Designing a minibinder against elongation factor P hydroxylase

The target is elongation factor P hydroxylase from Gammaproteobacteria.

Target sequence: MNSAIPSSRGLDAEEIASIFNAQFFEKYKTCLKGGAAEPLYEPAHGDAPAQIHFRDDYASSALHEVAHWCIAGPARRQQLDYGYWYNPDGRSGEAQAKFLQAEARPQALEWFFACAAGVTFRLSLDNLDAPNDPEMTRTFAAAVLEEARSFSQGGLPLRAQCFFEALRALSGACPKAESLRLTEADLR

Starting binder sequence: MEKYKGMTKKEAVEAMKKEAREGGDLKEILIFFLLLIDPDNPEDRKYLKAMTDVFDEAKAERAAQQ

Co-folded model of the target and the binder:
Amino acid sequence: MNSAIPSSRGLDAEEIASIFNAQFFEKYKTCLKGGAAEPLYEPAHGDAPAQIHFRDDYASSALHEVAHWCIAGPARRQQLDYGYWYNPDGRSGEAQAKFLQAEARPQALEWFFACAAGVTFRLSLDNLDAPNDPEMTRTFAAAVLEEARSFSQGGLPLRAQCFFEALRALSGACPKAESLRLTEADLR
Amino acid sequence: MEKYKGMTKKEAVEAMKKEAREGGDLKEILIFFLLLIDPDNPEDRKYLKAMTDVFDEAKAERAAQQ
């Protein structure tokens, strides 16, 4: 057993929340909490901070919600949200376009966070009318990969960059964002 | 957290380097350090980078010894 220099390890949801809360509670009045049956975002009001609730104690669920939070603009962060980050219009083709528009970029960011935390990343298609369509899955995977390549070339959003680096510091699991090379094979 | 009270950002980075080399619990010092920095402040982001470099250097040292 080597205790002199820490090796890489996967972070649990409590560690992820501790990092998030240390970084963002005071400056953004936002906290990350586990234990919910379903995701919920409660905006700040009065002296109460905004609350990002993730499902149960799952590390992947925590990272998923933070990724959406990092993409959300100031207006979106002032709204109550039951974890449904897009509103499809009910048409199959239109629902697919809106799902891609709403989910590809946040899930690419979640992929970076998962690498940084030493957590397995998996695509999430739960909010699409036809979640078992292999063609839709391939289309979405391609969209996520394209967004991940864009992040590799142009950098992560500011909050996301700070969170990525803090996760990576504790886990030791991945290189700096600009050195991370994500490929289609990594989605298998 | 009491043992880190009063540290500057620079001192926290140095304490983390010491903990990393001695096999100490890095979570507590990292959490304390993150409470000191403002992610919107460019100078504080330099200290965050210095902190993450501690782990990159330690990992590189282990690889060089293998």

Every structure and outcome here is a computer prediction, and none has been tested experimentally.

1. The first candidate swaps binder Glu22 to Ser and Leu30 to Asn. Glu22, in helix 1, grazes target Ala4, while Leu30, in helix 2, rests against target Ile19 and Leu170. Is the interaction likely to be reinforced? Result: No, likely undermined, and severely. No reliable pose emerges. Putting polar Asn against two hydrophobic residues is a plausible cause, but neither swap is tested alone.

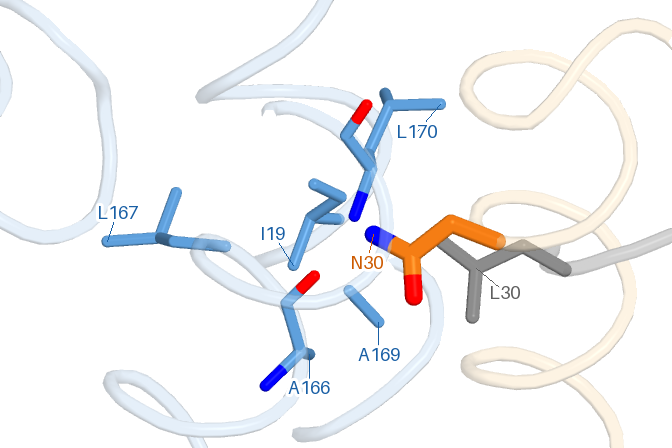
Leu30 to Asn, overlaid on the earlier pose near target Ile19 and Leu170, with the old side chain gray, the new one orange and target residues blue. The close-ups each come from a single predicted structure, whose polar contacts are dashed; the text follows the consensus of the predictions, so the two can differ.

2. Binder Thr52, in helix 3, packs against target Glu165. Is the predicted effect of Thr52 to Val on affinity positive, negative or null? Result: Positive, and this becomes the working design. Val keeps the contact, and binder Met51 moves from target Ala169 to Glu165. Binder Leu48 leaves target Cys162, and binder Lys49 no longer lies near the like-charged target Lys176. A methyl in place of the hydroxyl may suit the carbon stretch of Glu165, and reduced repulsion may also help.

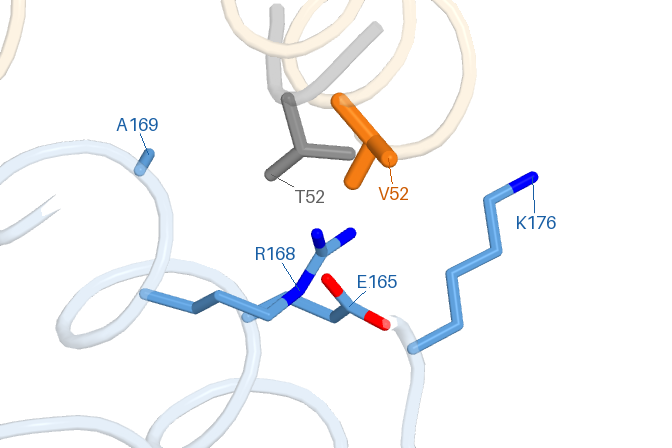
Thr52 to Val, with target Glu165, Arg168, Ala169 and Lys176.

3. Binder Lys59, in helix 3, hydrogen-bonds to the backbone of target Gly172. How does Lys59 to Arg compare with the working design in predicted affinity? Result: It outperforms the working design and replaces it. Arg bonds to the backbone of target Ala169 and Leu170 and lies against Gly172. Binder Leu30 gains contact with target Ile19, and binder Arg45 and Leu48 with Cys162. The guanidinium group may suit the exposed carbonyls at this target helix end, though the improved packing elsewhere could matter as much.

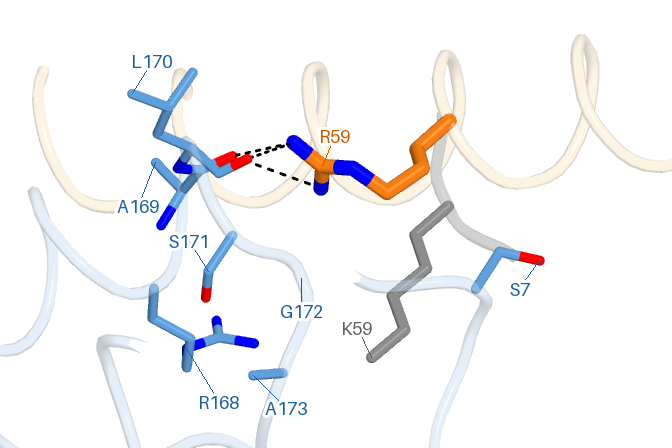
Lys59 to Arg, with target residues including Ala169, Leu170 and Gly172.

4. Binder Leu34, in helix 2, nestles among target Ile19, Ala22, Gln23 and Ala166. Is Leu34 to Glu a predicted improvement in binding? Result: No, it is a large step backward. The model cannot place the binder with confidence. Burying a carboxylate in this mostly nonpolar pocket probably costs its hydration without supplying an opposite charge.

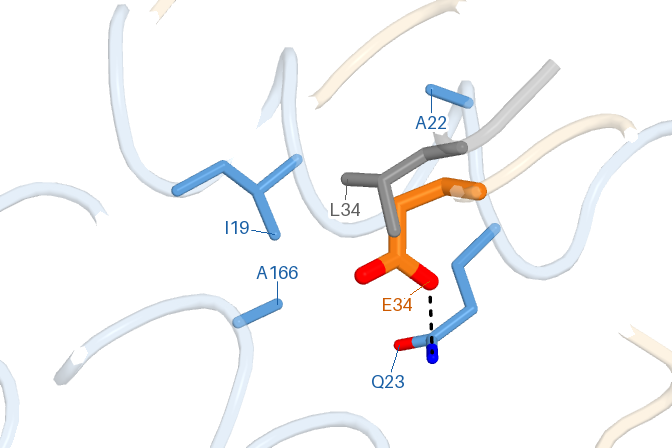
Leu34 to Glu, with target Ile19, Ala22, Gln23 and Ala166.

5. The next candidate swaps binder Leu34 to Phe, placing an aromatic ring at the same pocket. Does it gain or lose predicted affinity? Result: It loses a great deal. Phe touches target Gln23 and Ala166 but not Ile19 or Ala22. The binder shifts, pulling its Leu30 and Ile31 off target Ile19. Hydrophobicity alone seems insufficient, and the rigid ring probably fits poorly.

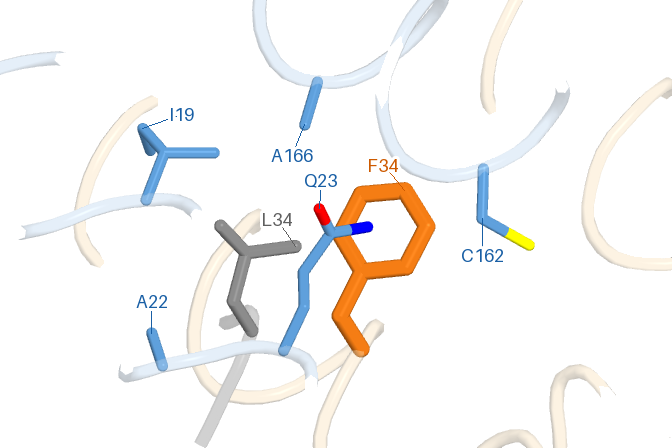
Leu34 to Phe, with target Ile19, Ala22, Gln23, Cys162 and Ala166.

6. Binder Arg59 bonds to the backbone of target Ala169 and Leu170. Is Arg59 to Gly likely to reinforce the interaction? Result: No, likely undermined, by a wide margin. Gly makes no lasting target contact, and binder Leu30, Arg45 and Val52 lose their contacts with target Ile19, Cys162 and Ala169, respectively. Beyond removing the side chain, flexible Gly may loosen helix 3.

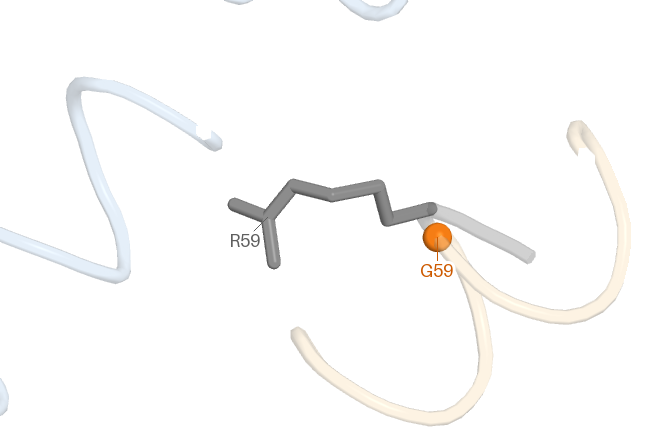
Arg59 to Gly, with the earlier binder overlaid on the new pose and no target residue near enough to draw.

7. Another candidate swaps binder Arg59 to Asn, offering a short, neutral amide to the same stretch of target backbone. Is the predicted effect on affinity positive, negative or null? Result: Essentially null, so Arg stays. In a shifted pose, Asn still bonds to target Ala169 and touches Gly172. Binder Lys27 gains a salt bridge with target Glu15, while binder Asp38 loses one with target Lys27. A positive charge at position 59 appears dispensable.

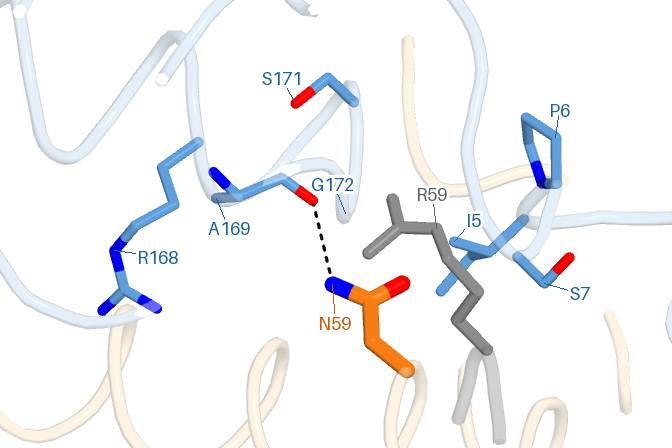
Arg59 to Asn, with target residues including Arg168, Ala169 and Gly172.

8. Binder Asp38, in the loop after helix 2, lies against target Lys27 and forms a salt bridge with it. How does Asp38 to Phe compare with the working design in predicted affinity? Result: It falls far short. No dependable pose is found. Phe cannot form the salt bridge, and its bulk may also disturb the loop.

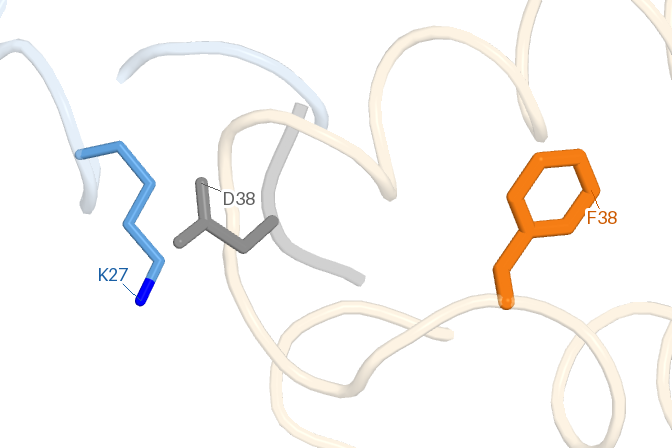
Asp38 to Phe, overlaid on the earlier pose beside target Lys27.

9. Binder Asp40, in the same loop, packs against target Tyr28 and hydrogen-bonds to it. Is Asp40 to Glu a predicted improvement in binding? Result: No, it is on par, and Asp stays. Glu preserves both interactions. The pose shifts, bringing binder Leu26, Arg59 and Arg62 to target Ile5, while binder Arg45 and Val52 each lose a contact. Either carboxylate seems able to serve the tyrosine.

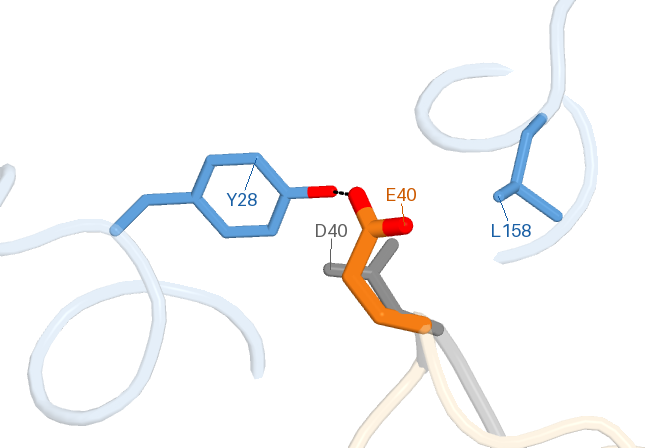
Asp40 to Glu, with target Tyr28 and Leu158.

10. This candidate swaps binder Asp53 to Glu and Arg59 to Pro, both in helix 3. Asp53 forms a salt bridge with target Lys176, and Arg59 bonds to the target backbone. Does it gain or lose predicted affinity? Result: It loses heavily. Neither new residue holds a target contact, and the shifted binder loses helix 2 packing against target Ser18 and Ile19. Proline may break the helix, but its effect cannot be separated from that of Glu53.

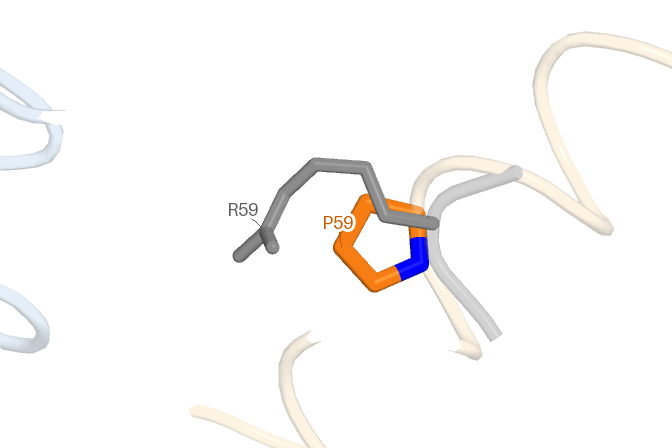
Arg59 to Pro, with the earlier binder overlaid on the new pose and no target residue close enough to show.

11. Binder Leu34 fills the pocket beside target Ile19 and Ala22. Is Leu34 to Trp likely to reinforce the interaction? Result: No, likely undermined, and badly. Trp touches target Gln23 and Cys162 as the binder shifts. Binder Ile37 gains a backbone hydrogen bond to target Lys27, but binder Leu30 and Ile31 leave target Ile19. Like Phe, Trp seems too bulky to let helix 2 settle.

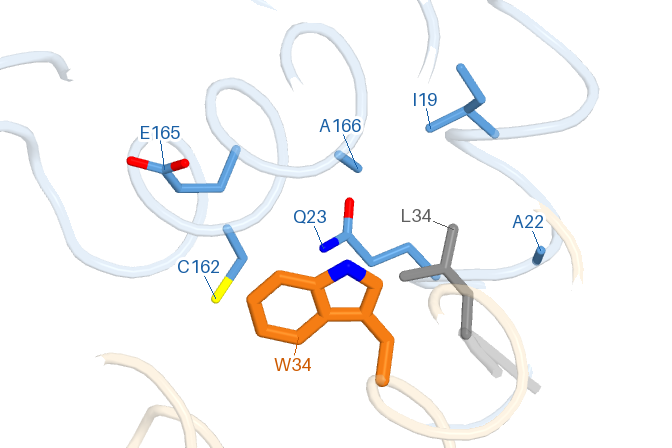
Leu34 to Trp, with target residues including Ile19, Gln23 and Cys162.

12. This candidate swaps binder Asp40 to Ile and Arg45 to Gln. Asp40 bonds to target Tyr28, and Arg45, in helix 3, packs against target Leu158 and Cys162. Is the predicted effect on affinity positive, negative or null? Result: About null, and neither swap is kept. The binder docks differently, with Ile40 against target Phe112 and Phe164 and Gln45 bonded to target Ser152. The tie therefore says little about whether these residues suit the original site.

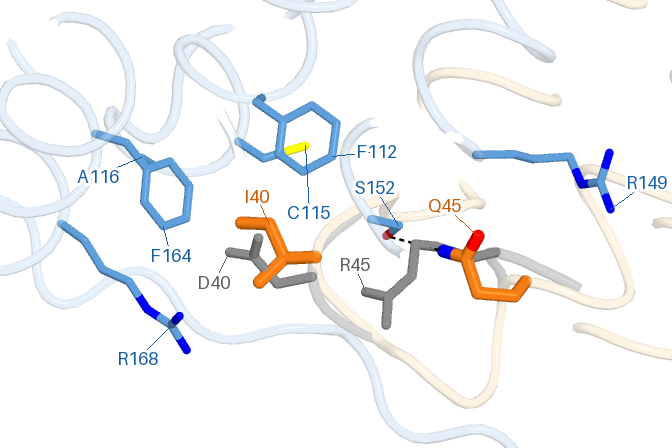
Asp40 to Ile and Arg45 to Gln, with the earlier binder overlaid on the new pose near target Phe112, Ser152 and Phe164.

13. Binder Arg59 reaches the backbone of target Ala169 and Leu170. How does Arg59 to Gln compare with the working design in predicted affinity? Result: It matches closely, and Arg stays. Gln has no persistent target contact. In the shifted pose, helix 2 gives up contacts with target Ser18, Ile19 and Ala22 and gains others with Glu165, Ala166 and Ala169. The hydrogen bonds at position 59 thus seem replaceable, so their loss alone does not explain the Gly result.

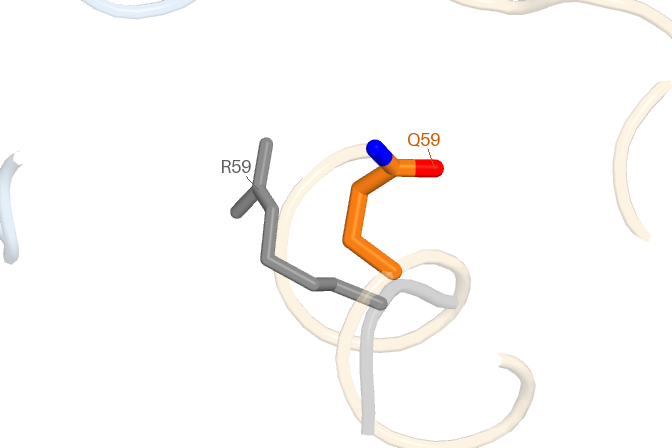
Arg59 to Gln, with the earlier binder overlaid on the new pose and no target residue within drawing range.

14. This candidate swaps binder Asp38 to Gln and Arg59 to Leu. Asp38 pairs with target Lys27, and Arg59 bonds to the backbone of target Ala169 and Leu170. Is it a predicted improvement in binding? Result: No, it is a major step backward. The binder adopts another pose, where Gln38 brushes target Cys115 and Leu59 lies against target Arg138. Losing two polar anchors together may be responsible, though neither swap can be singled out.

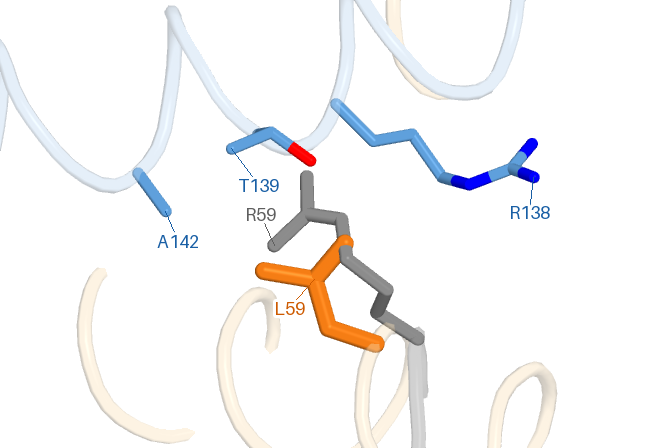
Arg59 to Leu, with the earlier binder overlaid on the new pose near target Arg138, Thr139 and Ala142.

15. Binder Leu34 contacts target Ile19, Ala22, Gln23 and Ala166. Does Leu34 to Val gain or lose predicted affinity? Result: It loses affinity, though less than the other swaps at this position. Val touches only target Cys162. The binder shifts, bringing its Lys27 and Leu30 onto target Ala169 and taking its Ile31 off target Ser18 and Ala22. Val is probably too short to fill the pocket.

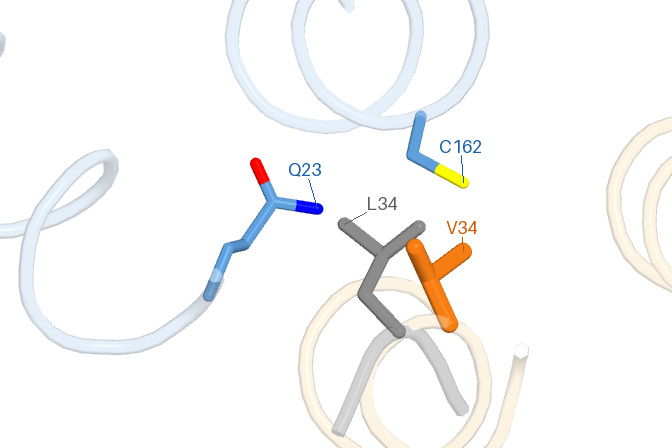
Leu34 to Val, with the earlier binder overlaid on the new pose near target Gln23 and Cys162.

16. This candidate swaps binder Leu35 to Ile and Pro39 to Ile. Leu35, in helix 2, rests on target Ala22, and Pro39, in the loop, on target Phe24 and Cys162. Is the interaction likely to be reinforced? Result: Yes, likely reinforced, and both swaps enter the working design. Ile35 keeps the Ala22 contact, while Ile39 retains both of proline's partners and adds target Tyr28 and Arg159. A few contacts disappear elsewhere, including the bond from binder Arg59 to target Leu170. Fuller packing at position 39 may explain the gain, but neither swap is tested alone.

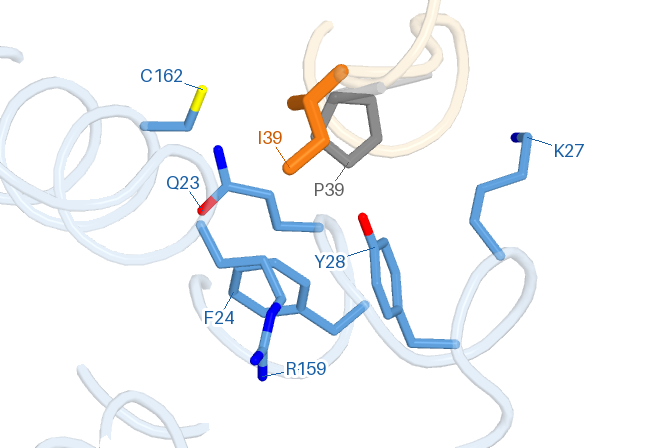
Pro39 to Ile, with target residues including Phe24, Tyr28, Arg159 and Cys162.

The best design overall carries Leu35 to Ile, Pro39 to Ile, Thr52 to Val and Lys59 to Arg. It is predicted to bind far better than the starting design, with a confidently modelled interface.

Final binder sequence: MEKYKGMTKKEAVEAMKKEAREGGDLKEILIFFLILIDIDNPEDRKYLKAMVDVFDEARAERAAQQ

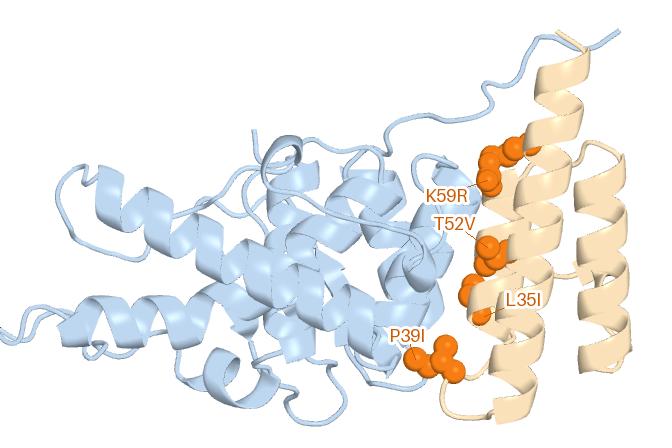
The final complex, with the target pale blue, the binder pale orange and the changed side chains as orange spheres.

The predictions favor a hydrophobic face on binder helix 2, with Leu30, Ile31, Leu34 and Ile35 covering the surface around target Ile19 and Ala22. Position 34 appears to need leucine's size and shape, since charged, aromatic and shorter replacements all fare worse. In the loop, the favored arrangement is Asp38 beside target Lys27, Ile39 against target Phe24 and Cys162, and Asp or Glu at position 40 for target Tyr28.

On helix 3, the predictions favor Val over Thr at position 52, against target Glu165, and Arg over Lys at position 59, near the backbone of target Ala169, with Asn and Gln also tolerated there. Binder Asp53 and Asp56 form modelled salt bridges with target Lys176 and Arg168, though neither is tested alone. The predictions argue against Phe at position 38 and Gly at position 59. On the weaker evidence of paired swaps, they also disfavor Asn at position 30 and Pro or Leu at position 59.